User: A tyrosine near the end of a helix stands out at this site on a HEPN domain-containing protein from Betaproteobacteria.

The target sequence is MTLDNLLKIGQLKRHTTDRAEIGHLLAAGRRNLADARAENISTENRFDAAYKCIMQCALAALMANGFRPDTKVPGHHQTVIQSLPKTIGLKAARVAVLDTLRNKRNLSDYTGKEIDPASLATCIQEAEQLLAELAAWLAAEHPELTP

The starting minibinder is MREEFKELLEFYKKNPDDTDKLEELVKKVRAKHLKDLEKAQKNGSADDGEEYEYHKGAGKELRAIQRSIRKKKAQ

Structure prediction before any mutation:
């Protein structure tokens, strides 16, 4: 599925971004990642923070490619995660891990099921990796958007 | 599960002390809730929007009813 196909079926809208908008998303992602590493808050709050960092990175990657999710259509998390191969070249195995984290976030929010420590560790690791990969991709492919 | 949840809330309002029937109804609504989540995960509607907010709120109410039942049974 290409980004243009997602636009045609209404899951994406065209979006013109700038350095300030990307910079705000990255800064917010870094703050959320720092919160996820704090050991004096609950596992669930740490997971939520790491997951939010992932979403901010995936959204920034999409916006740097000239798109954003259509706010009138549900499924924004799935859309930005599944777009990552076409935005920054993320490998399918990594997308599968991120999708599993999305499913765990939804299960937790719907049912109150606790987040296990391994899932928290994976979420933090994925947030760290994605933030670094996005920063490198921006520097290489969109230096005009690098904060 | 909207209909089943609505029926549970109406029953609970009228019969807050019928803990055995409430446990049965909560179990049924929770099972349907999980089934709805499985479908919503595949199409992304579980992530956000009206469906997410409704089910997140319903989950909190289900857990609150369950806590009330457990408290009453402990007496």
């Amino acid at each position: 599925m290409t980004l243009d196909n997602l636009l045609k079926i209404g899951q994406l809208k065209r979006h013109t971004t700038d350095r300030a908008e990307i910079g705000h998303l990255l800064a917010a992602g870094r703050r959320n990642l720092a919160d996820a590493r704090a050991e004096n808050i609950s596992t669930e709050n740490r997971f939520d923070a790491a997951y939010k960092c992932i979403m901010q990175c995936a959204l920034a990657a999409l916006m740097a490619n000239g798109f954003r999710p259509d706010t009138k259509v549900p499924g924004h998390h799935q859309t930005v995660i599944q777009s990552l191969p076409k935005t920054i070249g993320l490998k399918a195995a990594r997308v599968a891990v991120l999708d599993t984290l999305r499913n765990k976030r939804n299960l937790s929010d719907y049912t109150g099921k606790e987040i296990d420590p391994a899932s928290l560790a994976t979420c933090i690791q994925e947030a760290e990796q994605l933030l670094a990969e996005l920063a490198a991709w921006l520097a290489a492919e969109h230096p005009e958007l690098t904060p | 599960m909207r209909e089943e949840f609505k029926e549970l809330l109406e029953f609970y309002k009228k019969n807050p002390d019928d803990t055995d029937k409430l446990e049965e109804l909560v179990k049924k609504v929770r099972a349907k809730h999980l089934k709805d989540l499985e479908k919503a995960q595949k199409n992304g509607s579980a992530d956000d929007g009206e469906e997410y907010e409704y089910h997140k709120g319903a989950g909190k109410e289900l857990r609150a009813i369950q806590r009330s039942i457990r408290k009453k049974k402990a007496q």

How do they meet?

Expert: Binder helices 2 and 3 flank that tyrosine, target Y110, and the loop between them lies against target residues 74 to 78 and R102 to N106. The structures and binding outcomes here are all predicted by computer, not measured. Each trial mutates the binder and is compared with the parent sequence, the best design so far.

User: What does L37V do?

Expert: It scores far below the parent sequence. L37, on helix 2, packs against target L107 and Y110, and with valine the model cannot place the binder reliably. The shorter, branched side chain probably fails to reach that hydrophobic patch.

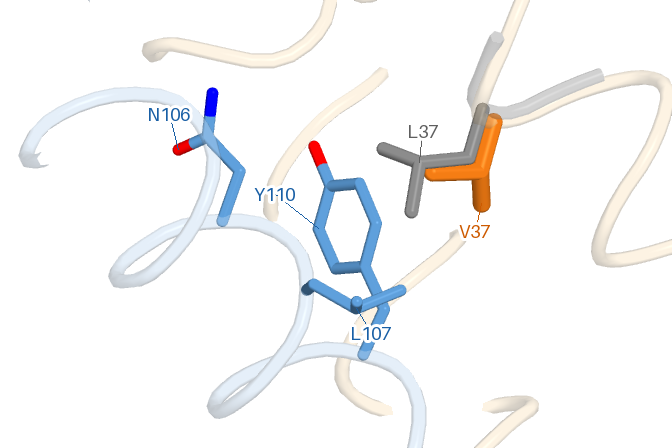
L37V near target N106, L107 and Y110, with the old side chain gray, the new one orange and target residues blue. Each close-up shows one of several predicted models, with close polar atoms joined by dashes; only those that persist from model to model count as bonds in the text.

User: And G44M with Y52F?

Expert: Computed binding goes down sharply, leaving no dependable pose. Loop residue G44 makes backbone hydrogen bonds with target G75 and Q78, while Y52 on helix 3 hydrogen-bonds to target R105 and D109. Methionine may strain the turn, and phenylalanine lacks the hydroxyl; either could be responsible.

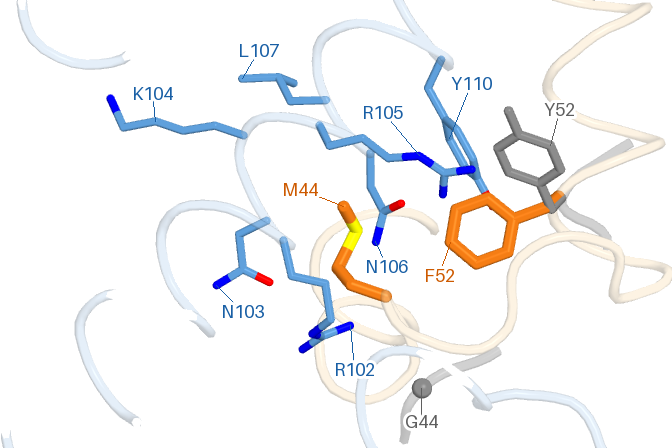
G44M and Y52F laid onto the parent pose, near target R102 to L107 and Y110.

User: How about N43D, A46G and D47S?

Expert: They bring a large predicted loss and an uncertain placement. N43 only grazes target Q78, and A46 rests on N106. D47 forms a salt bridge with target R102 and hydrogen-bonds to H77, Q78, R105 and N106. Serine gives up that charge, a plausible cause, though it is not tested alone.

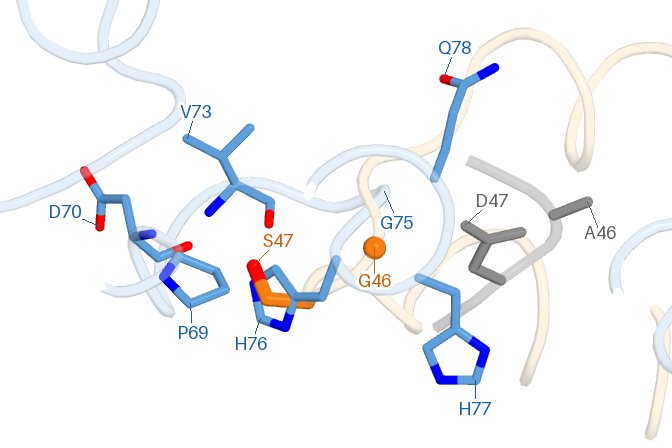
D47S and A46G laid onto the parent pose, near target G75 to Q78.

User: What about D48S, Y52N and H55G?

Expert: That variant comes out far behind in the prediction, with no settled pose. D48 hydrogen-bonds to the backbone of target G75 and H76, Y52 lies against R105 and D109, and H55 against Y110. All three side chains shrink, presumably removing support across the site.

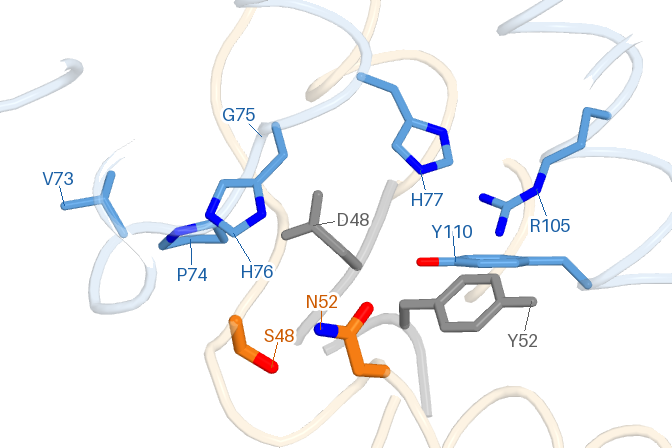
Y52N and D48S laid onto the parent pose, near target G75, H76, R105 and Y110.

User: What happens with G44V, A46R and Y52R?

Expert: The predicted loss is large, and the docking is unreliable. Valine restricts the loop beside target G75, while the new arginines bring positive charge near target R105. Crowding and repulsion are both possible.

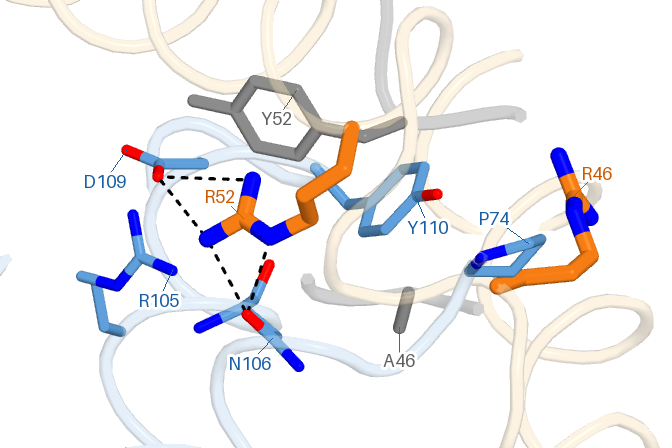
Y52R and A46R near target R105, N106, D109 and Y110.

User: And S45D with A46F?

Expert: The pair scores far below the parent sequence and has no trustworthy pose. S45 just brushes target P74 and Y110. A phenyl ring may not fit where A46 meets target N106, but the added charge could also matter.

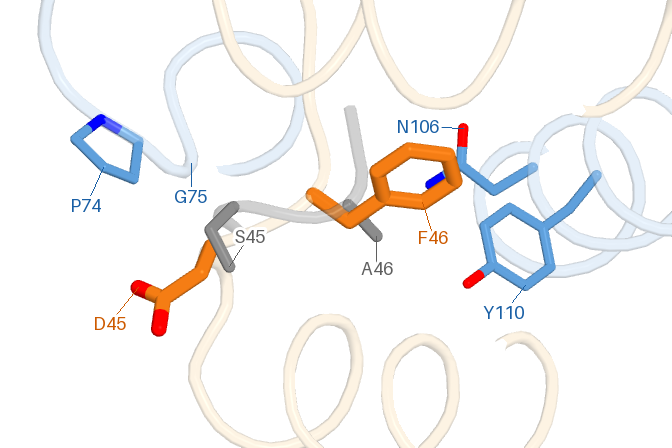
A46F and S45D near target P74, G75, N106 and Y110.

User: How do K42Y and R63Q fare?

Expert: Computed binding drops steeply, and the binder's position becomes unclear. K42 reaches target Q78 through its backbone. R63, on helix 3, hydrogen-bonds to the backbone of target T111 and packs against G112, which the shorter, neutral glutamine may be unable to do.

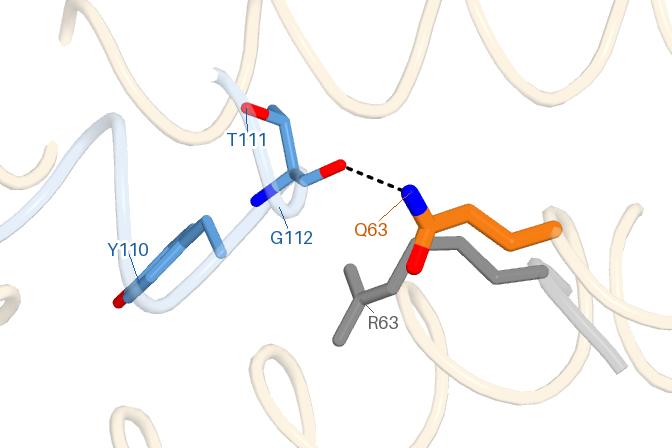
R63Q near target Y110, T111 and G112.

User: What do Y12K and T19I do?

Expert: They come out ahead in the prediction and enter the parent sequence. Neither position, on helices 1 and 2 respectively, has lasting contact with the target before or after, so their contacts do not explain the gain.

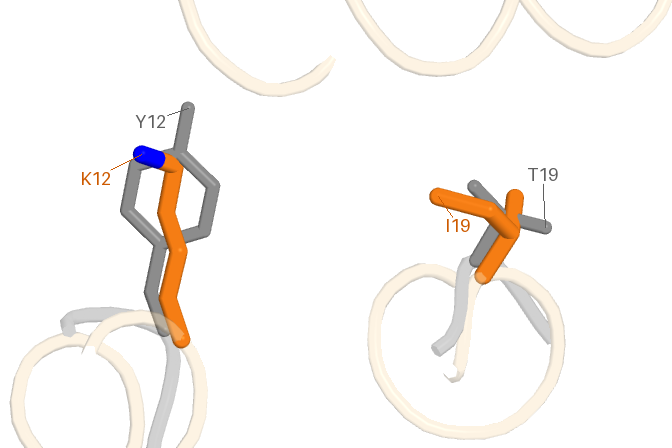
Y12K and T19I, with no target residue close enough to draw.

User: What about E4L, K42E and D47E?

Expert: Together they give a large predicted loss. Position 4 stays off the interface, and position 42 loses its bond to target Q78. E47 keeps the salt bridge with target R102 but loses the hydrogen bonds to the H77 and Q78 backbone. The binder shifts, its Q41 leaving target N103 as its R30 and H33 meet T111. Glutamate's extra length may contribute.

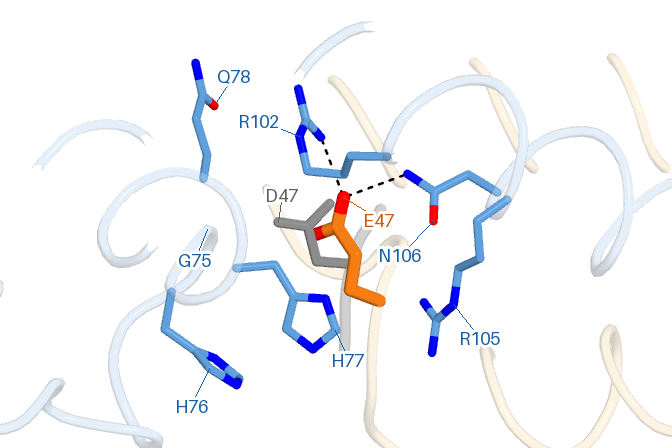
D47E near target G75 to Q78, R102, R105 and N106.

User: And E38K with A46L?

Expert: Computed binding falls a long way, with no convincing pose. E38 has no regular target contact, whereas A46 touches target N106 and now bonds to Y110 through its backbone. Glycine, arginine, phenylalanine and leucine have all fared badly here, suggesting alanine suits the loop, though each comes with other mutations.

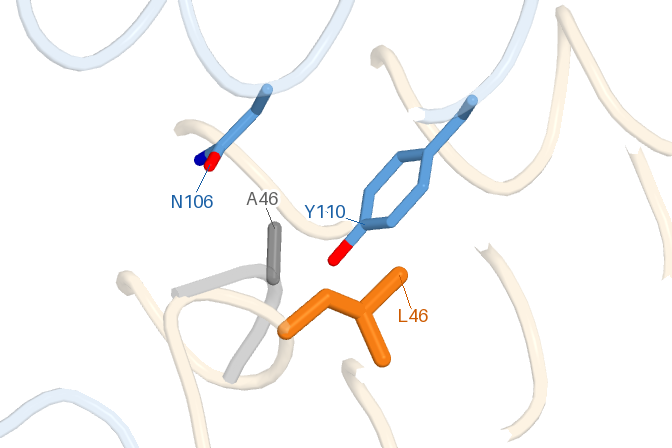
A46L near target N106 and Y110.

User: What does D47L do alone?

Expert: It scores far below the parent sequence, and the model finds no reliable placement. Leucine resembles aspartate in shape but cannot pair with target R102 or make side-chain hydrogen bonds. This pocket appears to need the carboxylate.

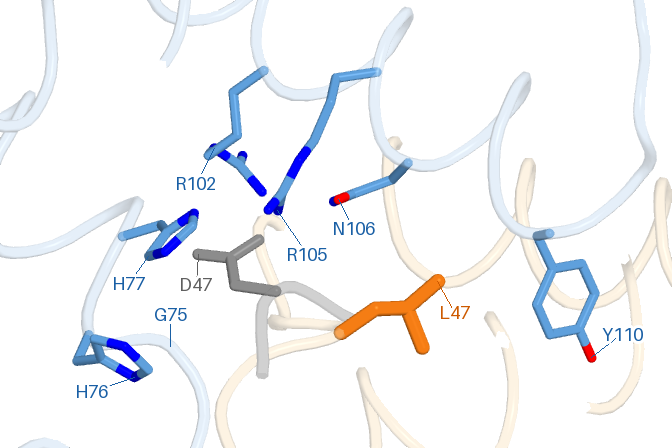
D47L near target H76, H77, R102, R105 and N106.

User: How about H33M?

Expert: This is a predicted gain, and it is carried forward. H33, on helix 2, packs against target Y110; the flexible methionine also reaches T111. Binder R30 and L34 gain contact with target T111, and D36 with Y110, while Q41 loses its bonds to R102 and N103. A closer fit around Y110 and T111 may outweigh that cost.

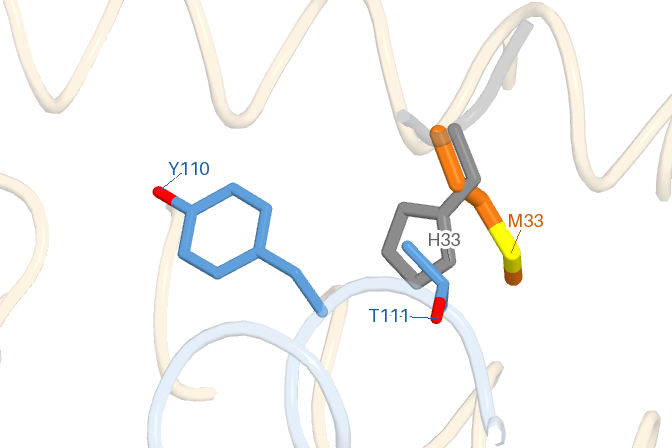
H33M near target Y110 and T111, with the old binder laid onto the new pose.

User: What about K32E, M33H and K60R?

Expert: Computed binding goes up, making this the parent sequence. The restored histidine trades methionine's packing for a hydrogen bond to the backbone of target Y110. Positions 32 and 60 have no persistent target contacts. Binder R63 gains a bond to target S108, while D47 loses its bond to H77 and Y52 its packing against Y110. Histidine cannot take the credit alone, and the preference at 33 may depend on its surroundings.

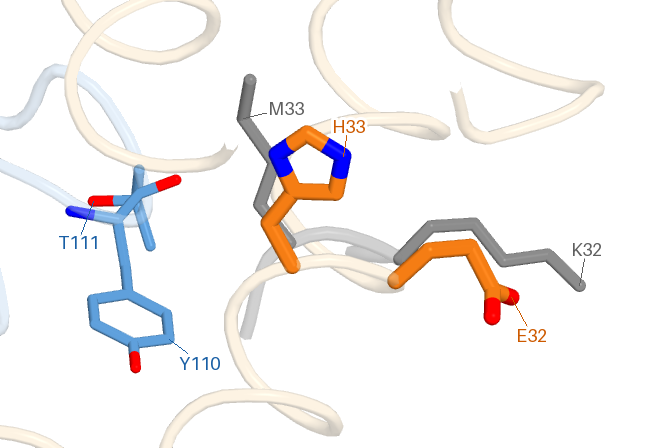
M33H and K32E near target Y110 and T111.

User: And R30M with D48E?

Expert: They come out far behind in the prediction, without a clear pose. Methionine cannot replace R30's hydrogen bond to the backbone of target T111. Glutamate keeps D48's charge but may be too long for its bond to target H76.

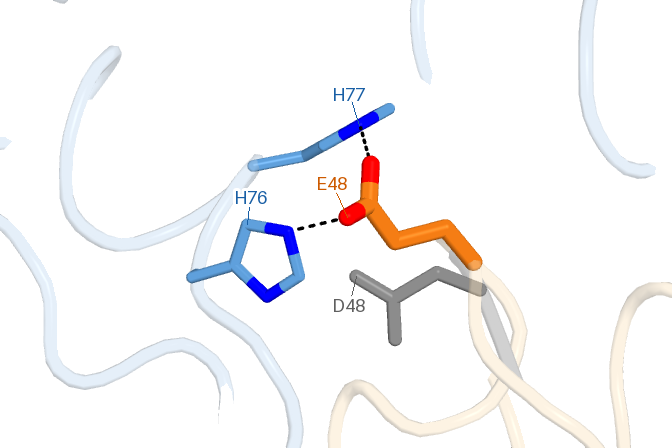
D48E near target H76 and H77.

User: How do L34D and R67F fare?

Expert: The pair scores far below the parent sequence, and its placement is doubtful. L34 lightly touches target L107 and T111, an unlikely home for a charge. R67, on helix 3, forms salt bridges with target E44 and E114, which phenylalanine cannot make.

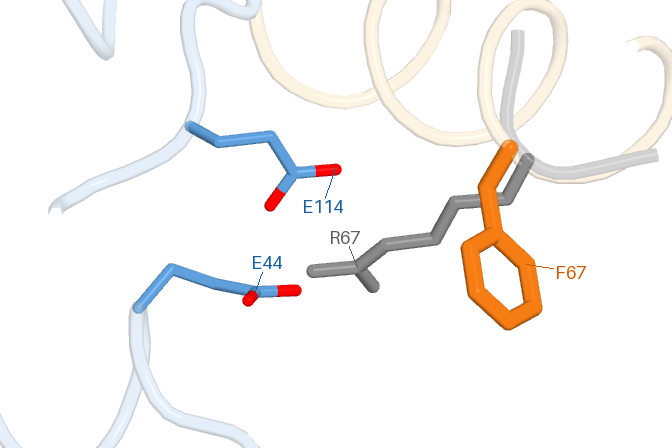
R67F laid onto the parent pose, near target E44 and E114.

User: What happens with R30H and R63N?

Expert: Computed binding goes down heavily. H30 no longer holds target T111. R63 has a salt bridge with target E44 and hydrogen bonds to S108 and G112, whereas N63 merely skims T111 to K113. Binder H33 gains packing against target Y110, but the arginines' reach seems to matter more.

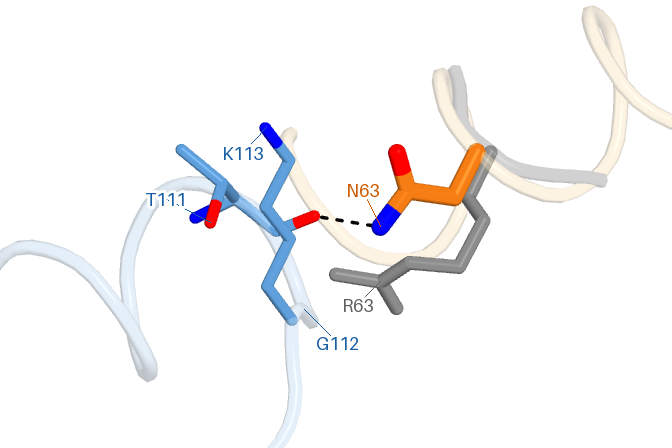
R63N near target T111, G112 and K113, with the old binder laid onto the new pose.

User: What does D47E do alone?

Expert: It is a plain predicted loss. E47 keeps the salt bridge with target R102 and the bonds to R105 and N106, but loses the hydrogen bond to the Q78 backbone and swaps packing against R102 for N106. Length evidently matters here as well as charge.

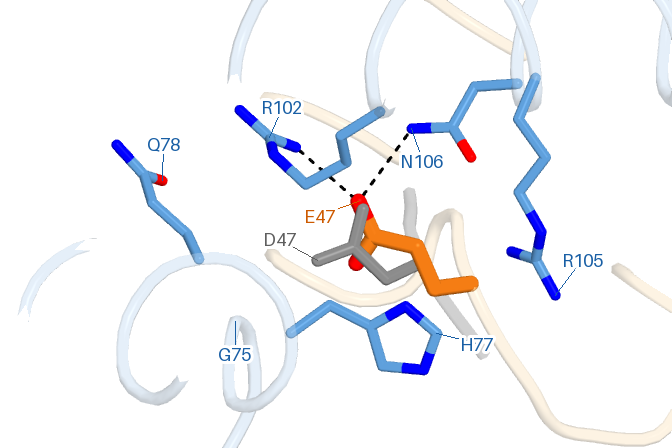
D47E near target G75, H77, Q78, R102, R105 and N106.

User: Which design is best overall?

Expert: The one carrying Y12K, T19I, K32E and K60R, with H33 restored. It scores far above the start and has a confidently predicted interface. None of these mutations makes steady contact with the target, so their effect is presumably indirect.

Its sequence is MREEFKELLEFKKKNPDDIDKLEELVKKVRAEHLKDLEKAQKNGSADDGEEYEYHKGAGRELRAIQRSIRKKKAQ

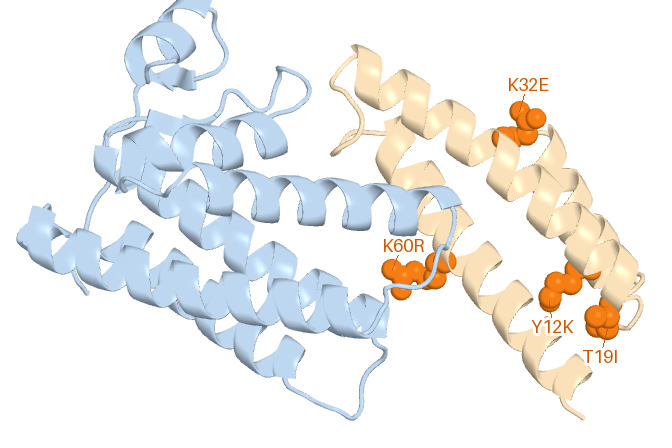
The final complex, with the target pale blue, the binder pale orange and side chains that differ from the start as orange spheres.

User: What does this target want from a binder?

Expert: The predictions favor aspartate at binder position 47, pairing with target R102 and bonding to the Q78 backbone, and leucine at 37, against target L107 and Y110. Single mutations support both. Position 33 can meet target Y110 with either histidine or methionine.

Evidence from combined mutations is less direct. It favors keeping G44, A46 and D48 in the binder loop, Y52 against target R105 and D109, and H55 against Y110. It also favors arginines at 30, for the target T111 backbone, and at 63 and 67, for the acidic patch of target E44 and E114. The changes to avoid are shortening L37, lengthening or neutralizing D47 and, more tentatively, adding bulk to the loop or replacing those arginines.